User: How does a nanobody grip a surface where charged side chains lie beside a nonpolar patch of proline, alanine and phenylalanine? That is the problem at this site on phosphopantetheine adenylyltransferase from Sphingobacteriales.

Target: MKIALFPGSFDPITKAHVDILERSMSLFDKIYIGIGINGNKKPHLEPETRLEMIKAVFGKDPKIEVLTYEGLTIEFCKQLKAKYMIRGIRTVSDFEYEKAISQMNHALEPEIESIFILSKPGYSSISSTIVRDILRHGGKVEKFVPPAAMPFLKVNS

Starting nanobody: QVQLQESGGGLVQAGGSLRLSCTTSGFTSSIYSVSWFRQAPGEEREFVGRIDVDDGSARYADSVKGRFTISRDNAKNTFYLQMNSLKTEDTAVYYCAAQDSEDKGWYWGQGTQVTVSS

Modelled complex:
């Protein structure tokens, strides 16, 4: 049984996240979407909001389970008995960063493999950070966020 | 035509209770979930809670957990938000939204005002 973890803050989930996940679906029997909680940083959306947002995007897909976690992602991956960790690559600098993290994770848990999925053309500039910045300035984000996630975003109307 | 209508809003003293209703009609496919959101003047819209229609499980934002409960009336396609131990910061317009099971699209009510006085 091929089990993978797709970790991220998902604050919010973006079309780039959905693209990576959908293209991963044929590779694995089960995918956990892991919402990382960073206690040192105030999130845009609370963890429960992010969890319900992602459930709204993917519905009752039998391959997908959404969970929150704290601490090291590699330890969470081990707890789930997931042998694969999915990472999205948009740019060359993404790859260099993710390679370094992957090497550290391999040293900690050699049986867990990092799988890199390249973003589709046109999605390389989409990130949760950019979405949050647009929202902070009153901009529209429909182009970057899955429609089912839109109600959960903090917008001032 | 798909329609949602909230009712039951009003003025209530802090510490009091209020029950909001969300009546749904016109759905040709099943409803996947119903969510409640709220927005105070000058504030961002906030998620309140969500109920999964198939198993009745509900989850809530931390700010309302333990005080608010979402339920449904199977016979009448009505969803409720029971609000207990109300605080002045709960003052907002409350919206229900239903998500269609086939396309995951959202249908919204018009909102109902809840005002909590000290």
């Amino acid at each position: 049984m091929k089990i993978a973890l797709f970790p991220g803050s998902f604050d919010p989930i973006t079309k780039a996240h959905v693209d990576i996940l959908e293209r991963s679906m044929s590779l694995f029997d089960k995918i956990y979407i892991g919402i990382g909680i960073n206690g040192n940083k105030k999130p845009h959306l609370e963890p429960e909001t992010r969890l319900e947002m992602i459930k709204a995007v993917f519905g009752k897909d039998p391959k997908i389970e959404v969970l929150t976690y704290e601490g090291l992602t590699i330890e969470f991956c081990k707890q789930l008995k997931a042998k694969y960790m999915i990472r999205g690559i948009r740019t060359v600098s993404d790859f260099e960063y993710e390679k370094a993290i992957s090497q550290m994770n391999h040293a900690l848990e050699p049986e867990i493999e990092s799988i890199f999925i390249l973003s589709k053309p046109g999605y390389s500039s989409i990130s949760s950070t950019i979405v949050r910045d647009i929202l902070r300035h009153g901009g529209k984000v429909e182009k970057f966020v899955p429609p089912a996630a839109m109600p959960f975003l903090k917008v001032n109307s | 035509q798909v329609q949602l209508q909230e009712s039951g809003g009003g003025l209530v003293q802090a510490g009091g209770s209020l029950r909001l209703s969300c009546t749904t009609s016109g759905f040709t496919s099943s409803i996947y979930s119903v969510s409640w959101f709220r927005q105070a003047p000058g504030e961002e819209r906030e998620f309140v809670g969500r109920i999964d229609v198939d198993d009745g499980s509900a989850r809530y934002a931390d700010s309302v957990k333990g005080r608010f409960t979402i339920s449904r009336d199977n016979a009448k396609n009505t969803f409720y938000l029971q609000m207990n131990s109300l605080k002045t910061e709960d003052t907002a317009v409350y919206y229900c939204a239903a998500q269609d099971s086939e396309d995951k699209g959202w249908y919204w009510g018009q909102g109902t005002q809840v005002t909590v006085s000290s």

Expert: It has to cover the nonpolar patch while accommodating both kinds of charge. Every structure and outcome here is predicted, and none rests on a binding measurement. Numbering runs sequentially along each chain, without an antibody scheme.

At the start, binder F37, W106 and W108 gather around target P151, with the first two also meeting target F152. Binder Y32 rests on target G59 and K60. Salt bridges join binder D54 to target K60 and binder R59 to target E52. The best design so far serves as the baseline for each trial.

User: Do D52I and R59Y give this binder better affinity than the baseline has?

Expert: No, predicted affinity is far poorer. In CDR2, D52 only grazes target K60, while R59 pairs with target E52. Both mutations remove a charge, which may matter, but the variant has no reliable pose to confirm it.

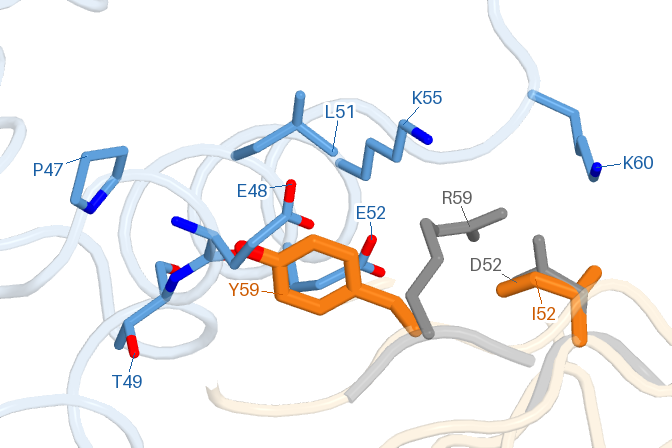
R59Y and D52I are overlaid on the earlier pose near target E52, K55 and K60, with old side chains gray, new ones orange and target residues blue. These views use one predicted model apiece and draw its polar contacts as dashes; the description keeps to bonds found in a majority of the models.

User: Does binding survive Y32A and R59K intact?

Expert: No, it is predicted to weaken greatly. Alanine removes the CDR1 ring covering target G59 and K60. Lysine keeps a positive charge for target E52 but lacks arginine's broad hydrogen-bonding group. The new contacts are uncertain, and either mutation could be responsible.

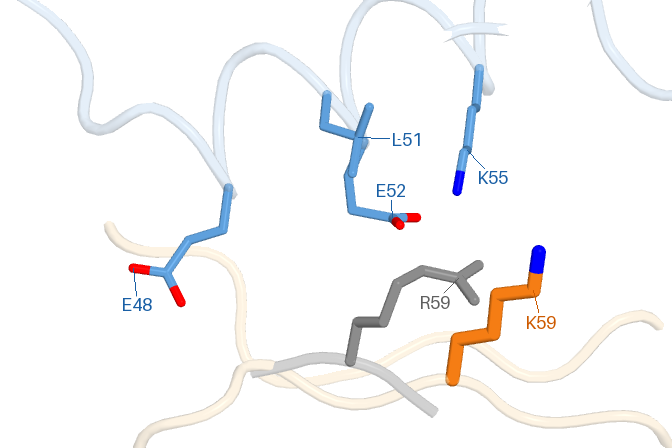
R59K is shown with target E48, E52 and K55.

User: Do D52T and R59W improve recognition of the target?

Expert: No, modelled recognition worsens sharply. Threonine removes the acid near target K60, and tryptophan cannot form arginine's salt bridge with target E52. Lost charge pairing or added bulk is a plausible cause, though no dependable pose emerges.

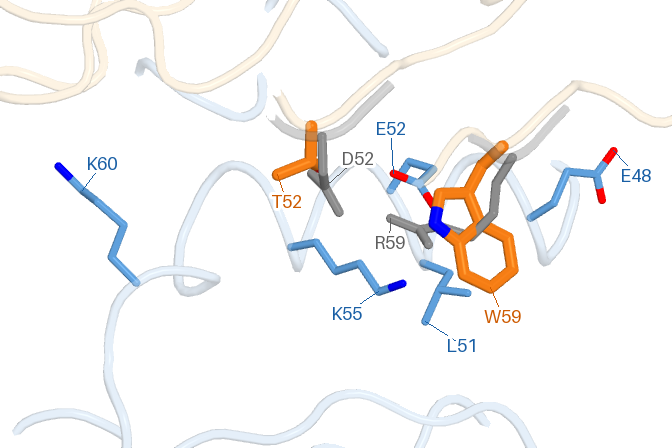
R59W and D52T appear with target E52, K55 and K60.

User: Do R50N and Q99Y reduce the binder's affinity?

Expert: No, they raise predicted affinity greatly, and both enter the baseline. In CDR2, R50 hardly reaches target E52 and K55, whereas N50 lies against target E52 and hydrogen-bonds to it. In CDR3, Q99's hydrogen bond to the target A56 backbone gives way to Y99 resting on target P147 and A148.

Binder W106 also gains contact with target A148. Closer fit plausibly outweighs two costs: binder R45 loses its hydrogen bond to the target P151 backbone, and binder D62 approaches the like-charged target E46. The credit belongs to the pair.

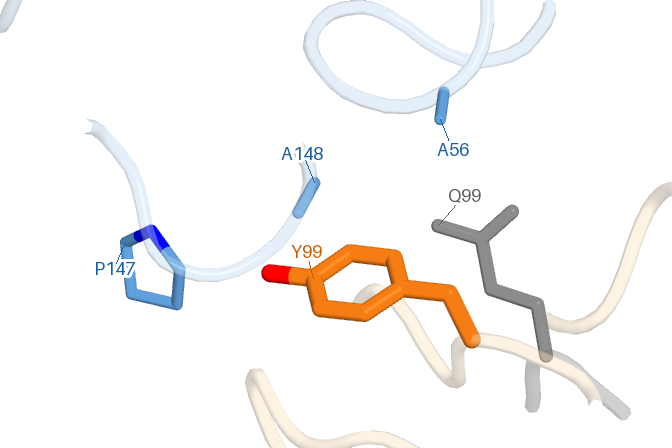
Q99Y is shown with target A56, P147 and A148.

User: Do Y99Q and W106F give better affinity than this new baseline?

Expert: No, computed affinity is much poorer. In CDR3, W106 hydrogen-bonds to the backbone of target P147 and A148 and covers target A148, P151 and F152. Shrinking it while removing the Y99 ring probably exposes that patch, although the variant's placement is uncertain.

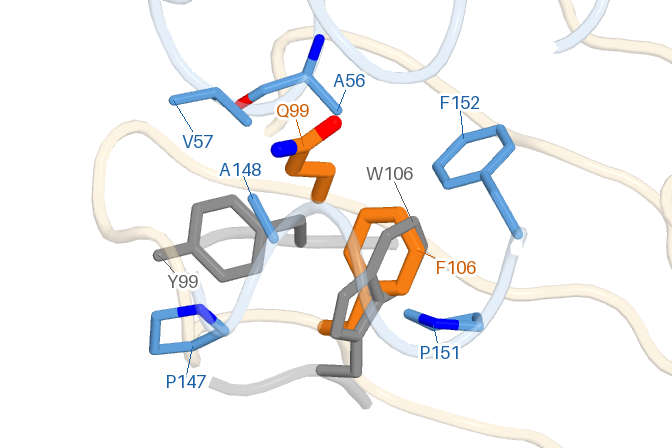
W106F and Y99Q are overlaid on the earlier pose beside target P147, A148, P151 and F152.

User: Does binding withstand N50R with W106F?

Expert: No, predicted binding weakens severely. Y99 stays this time, but the asparagine bonded to target E52 goes, and phenylalanine lacks tryptophan's breadth and ring NH. With no trustworthy pose, both remain possible causes.

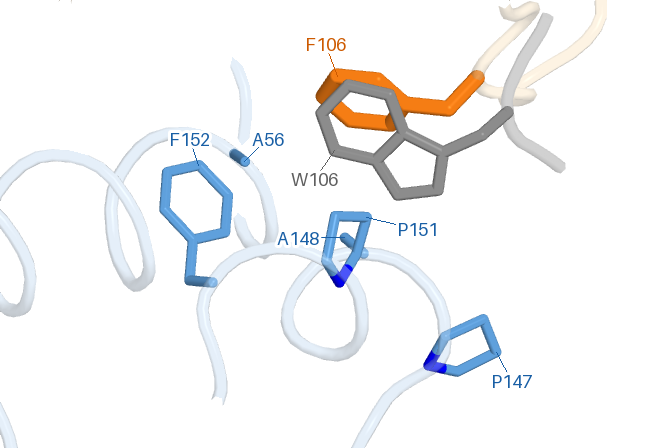
W106F is superimposed on the earlier pose near target A148, P151 and F152.

User: Do Y32W and W106L confer improved recognition?

Expert: No, recognition is predicted to be far worse. A larger ring replaces the tyrosine on target G59 and K60, and a smaller, nonaromatic chain replaces the tryptophan on target P151 and F152. Either could spoil the fit, but the new contacts are unresolved.

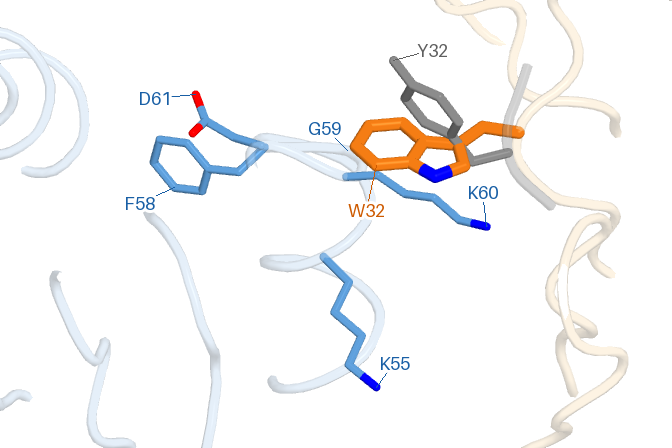
Y32W is overlaid on the earlier pose beside target G59, K60 and D61.

User: Do E102V and W106F lower affinity?

Expert: Yes, predicted affinity falls steeply, and no clear pose remains. E102 in CDR3 has no steady target contact, so suspicion falls on losing W106 from the nonpolar patch. Valine could still alter the loop's shape.

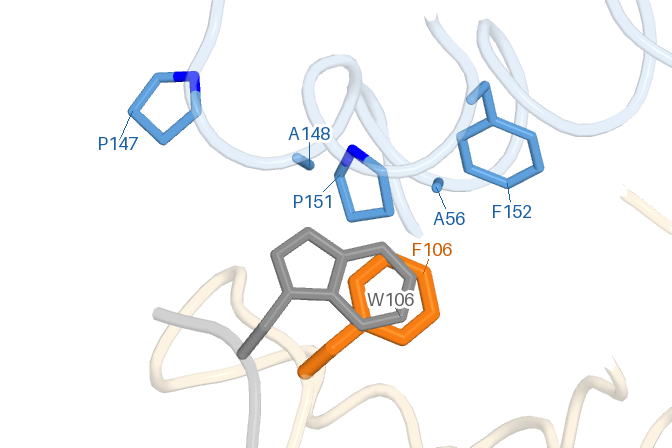
W106F appears with target P147, A148, P151 and F152.

User: Do Y32S and D52N give better affinity than the baseline?

Expert: No, modelled affinity is far poorer. S32 still touches target K60 but loses target G59. Binder D52 forms a salt bridge with target K60 in this baseline, while neutral N52 makes no lasting contact. The backbone of binder S29 gains a hydrogen bond to that lysine, apparently too little to compensate.

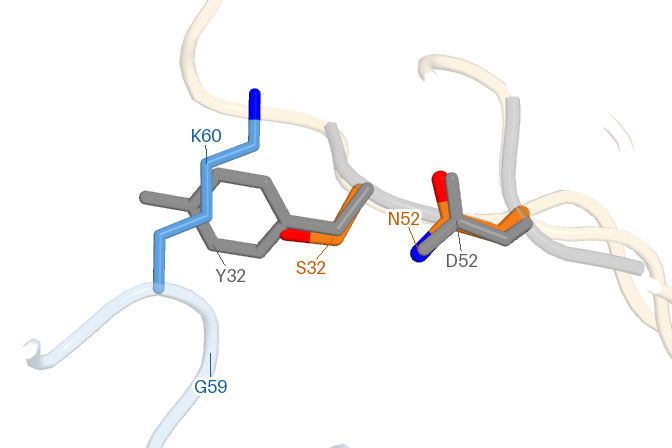
Y32S and D52N are shown with target G59 and K60.

User: Does binding stay intact with N50R and Y99F?

Expert: No, it is predicted to weaken greatly. F99 keeps tyrosine's contacts with target P147 and A148, and R50 replaces asparagine's contacts at target E52 with a salt bridge and a backbone hydrogen bond. Binder F47 does lose target T49, but binder D62 is no longer close to target E46. These contacts do not readily explain so large a drop: an added salt bridge is no guarantee of improvement.

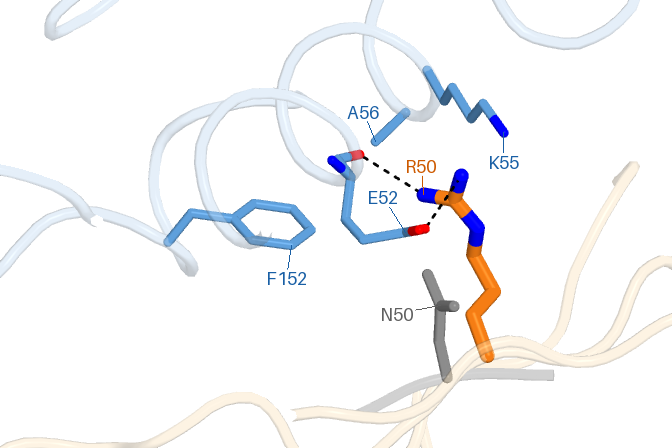
N50R is shown with target E52, K55, A56 and F152.

User: Do Y99Q and W106Y improve recognition?

Expert: No, computed recognition worsens greatly. Glutamine removes the ring lying on target P147 and A148, and tyrosine offers target P151 and F152 less surface than tryptophan. Reduced coverage is a reasonable guess, given the uncertain pose.

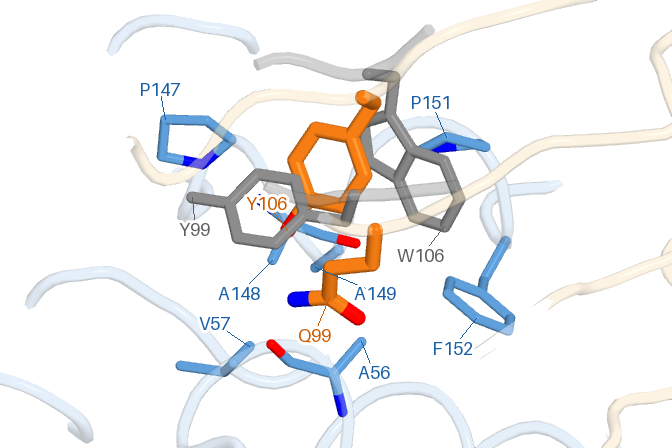
W106Y and Y99Q are overlaid on the earlier pose near target P147, A148, P151 and F152.

User: Do D52E and W106M reduce affinity?

Expert: Yes, the predicted reduction is large. Glutamate keeps the charge facing target K60 but lengthens its reach, while flexible methionine replaces a rigid ring on the nonpolar patch. The variant cannot be placed reliably, so the cause stays open.

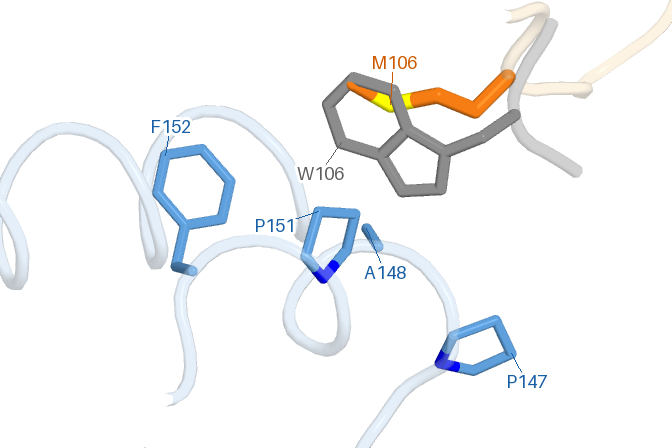
W106M is superimposed on the earlier pose beside target A148, P151 and F152.

User: Is affinity better than the baseline's with N50R and W106Y?

Expert: No, it is expected to be far poorer. Long arginine replaces the compact amide at target E52, and a single ring replaces the double ring on target P151 and F152. Both may fit less well, though their contacts cannot be assigned.

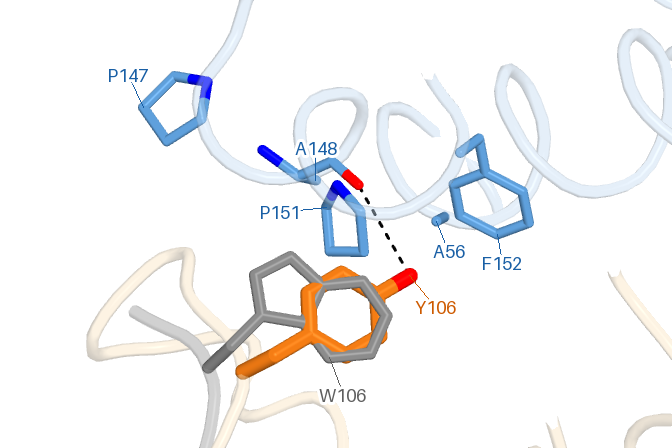
W106Y appears with target P147, A148, P151 and F152.

User: Does binding survive R59H and W106Y intact?

Expert: No, predicted binding weakens. H59 keeps contact with target E52 and removes arginine's positive charge from beside target K55. Y106 retains target A148 and P151, including the backbone hydrogen bond to A148, but loses target F152 and the bond to target P147. Those losses plausibly account for the decline.

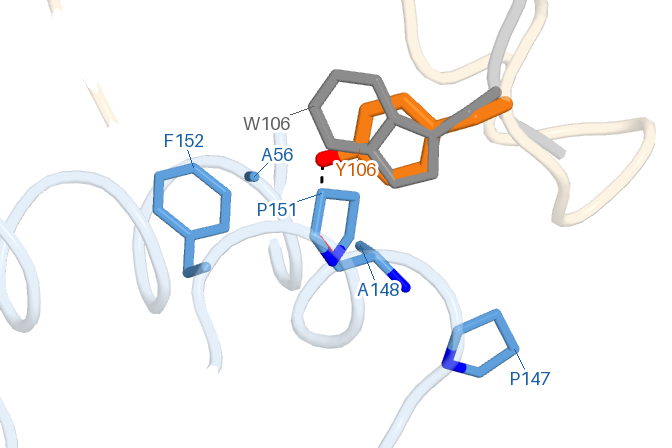
W106Y is shown beside target P147, A148, P151 and F152.

User: Do D54S and Y99V confer improved recognition?

Expert: No, modelled recognition is much worse. Serine cannot keep the CDR2 salt bridge to target K60, and valine may be too short to cover target P147 and A148 as tyrosine does. No firm pose is available to check either idea.

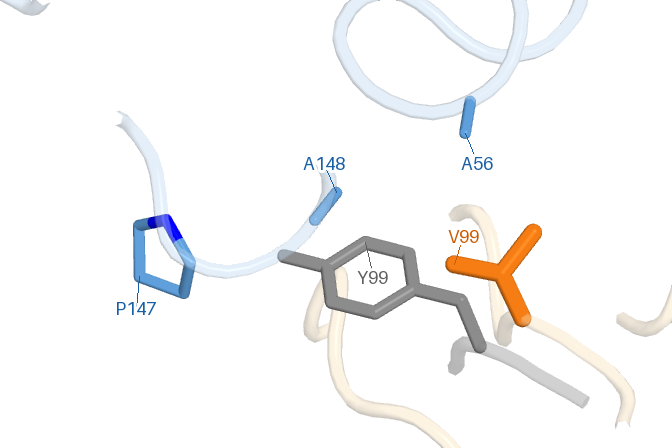
Y99V is shown with target A56, P147 and A148.

User: Do R59W and W106V lower the binder's affinity?

Expert: Yes, computed affinity drops sharply. Position 59 sheds its charge near target K55 but gains bulk beside target E52, while valine probably leaves much of the nonpolar patch bare. The resulting arrangement is uncertain.

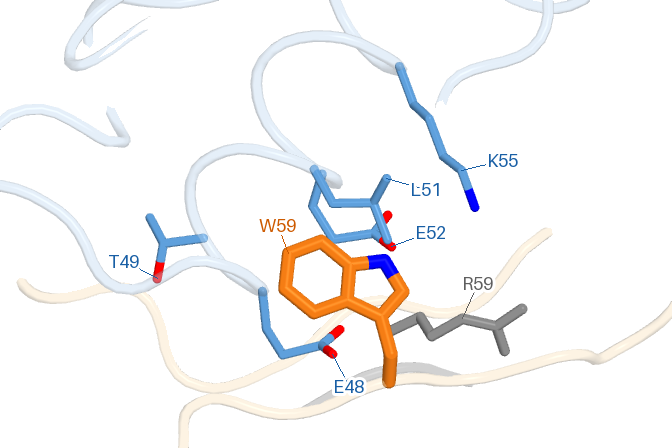
R59W is overlaid on the earlier pose near target E48, E52 and K55.

User: Do N50R and W106V give better affinity than the baseline has?

Expert: No, predicted affinity is far poorer, with no convincing pose. The pair replaces residues that hydrogen-bond to target E52 and to the backbone of target P147 and A148, so it may loosen both parts of the site.

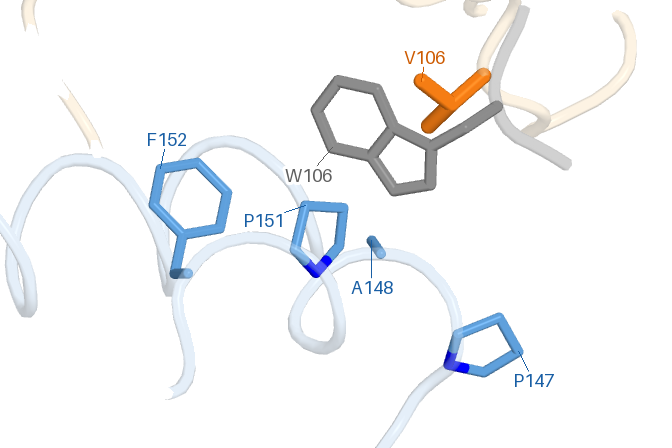
W106V is superimposed on the earlier pose near target P147, A148, P151 and F152.

User: Does binding survive D54E and R59H intact?

Expert: Yes, it is predicted to improve, and both mutations join the baseline. D54's salt bridge to target K60 disappears and E54 finds no steady partner, but binder D52 still pairs with that lysine. H59 stays against target E52 without arginine's repulsion from target K55. That relief may explain the gain, though this trial does not separate the two mutations.

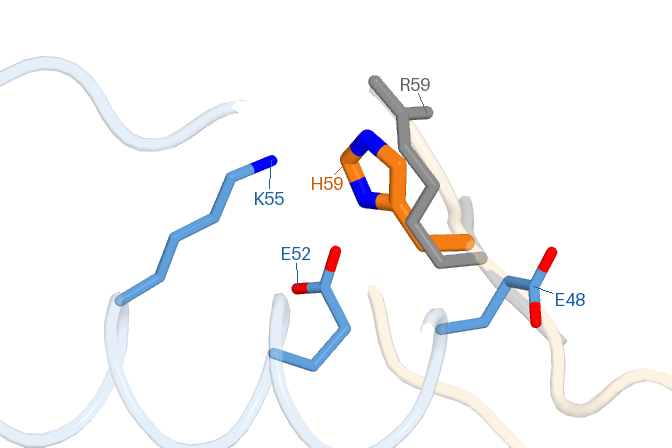
R59H is shown with target E48, E52 and K55.

User: Which design ranks best overall?

Expert: The one carrying R50N, D54E, R59H and Q99Y. It is predicted to bind far better than the start, with moderate confidence in its interface.

Final nanobody: QVQLQESGGGLVQAGGSLRLSCTTSGFTSSIYSVSWFRQAPGEEREFVGNIDVEDGSAHYADSVKGRFTISRDNAKNTFYLQMNSLKTEDTAVYYCAAYDSEDKGWYWGQGTQVTVSS

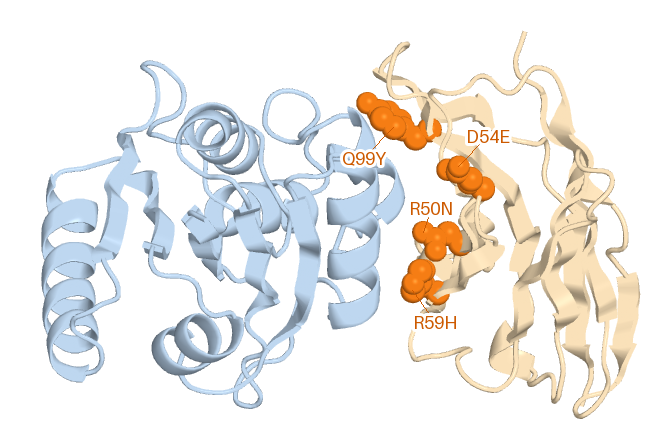
The whole final complex shows the target in pale blue, the binder in pale orange and the side chains that differ from the start as orange spheres.

User: What does this target want from a binder?

Expert: The predictions favor broad aromatic cover over target P147, A148, P151 and F152. Binder Y99 and W106 supply it, supported by framework F37, F47 and W108, and W106 adds hydrogen bonds to the target backbone. Every variant replacing W106 or Y99 fares worse, although each carries a second mutation.

At target G59 and K60, they favor binder Y32 for packing and D52 for charge pairing, while a second salt bridge from binder position 54 appears dispensable. Where target E52 lies beside K55, they favor compact, largely neutral polar side chains, namely binder N50 and H59.

With the caution that all the evidence comes from paired mutations, the predictions argue against smaller side chains at binder positions 32, 99 and 106, loss of the acid at 52, arginine at 50, and the larger rings of tryptophan at 32 or tyrosine and tryptophan at 59.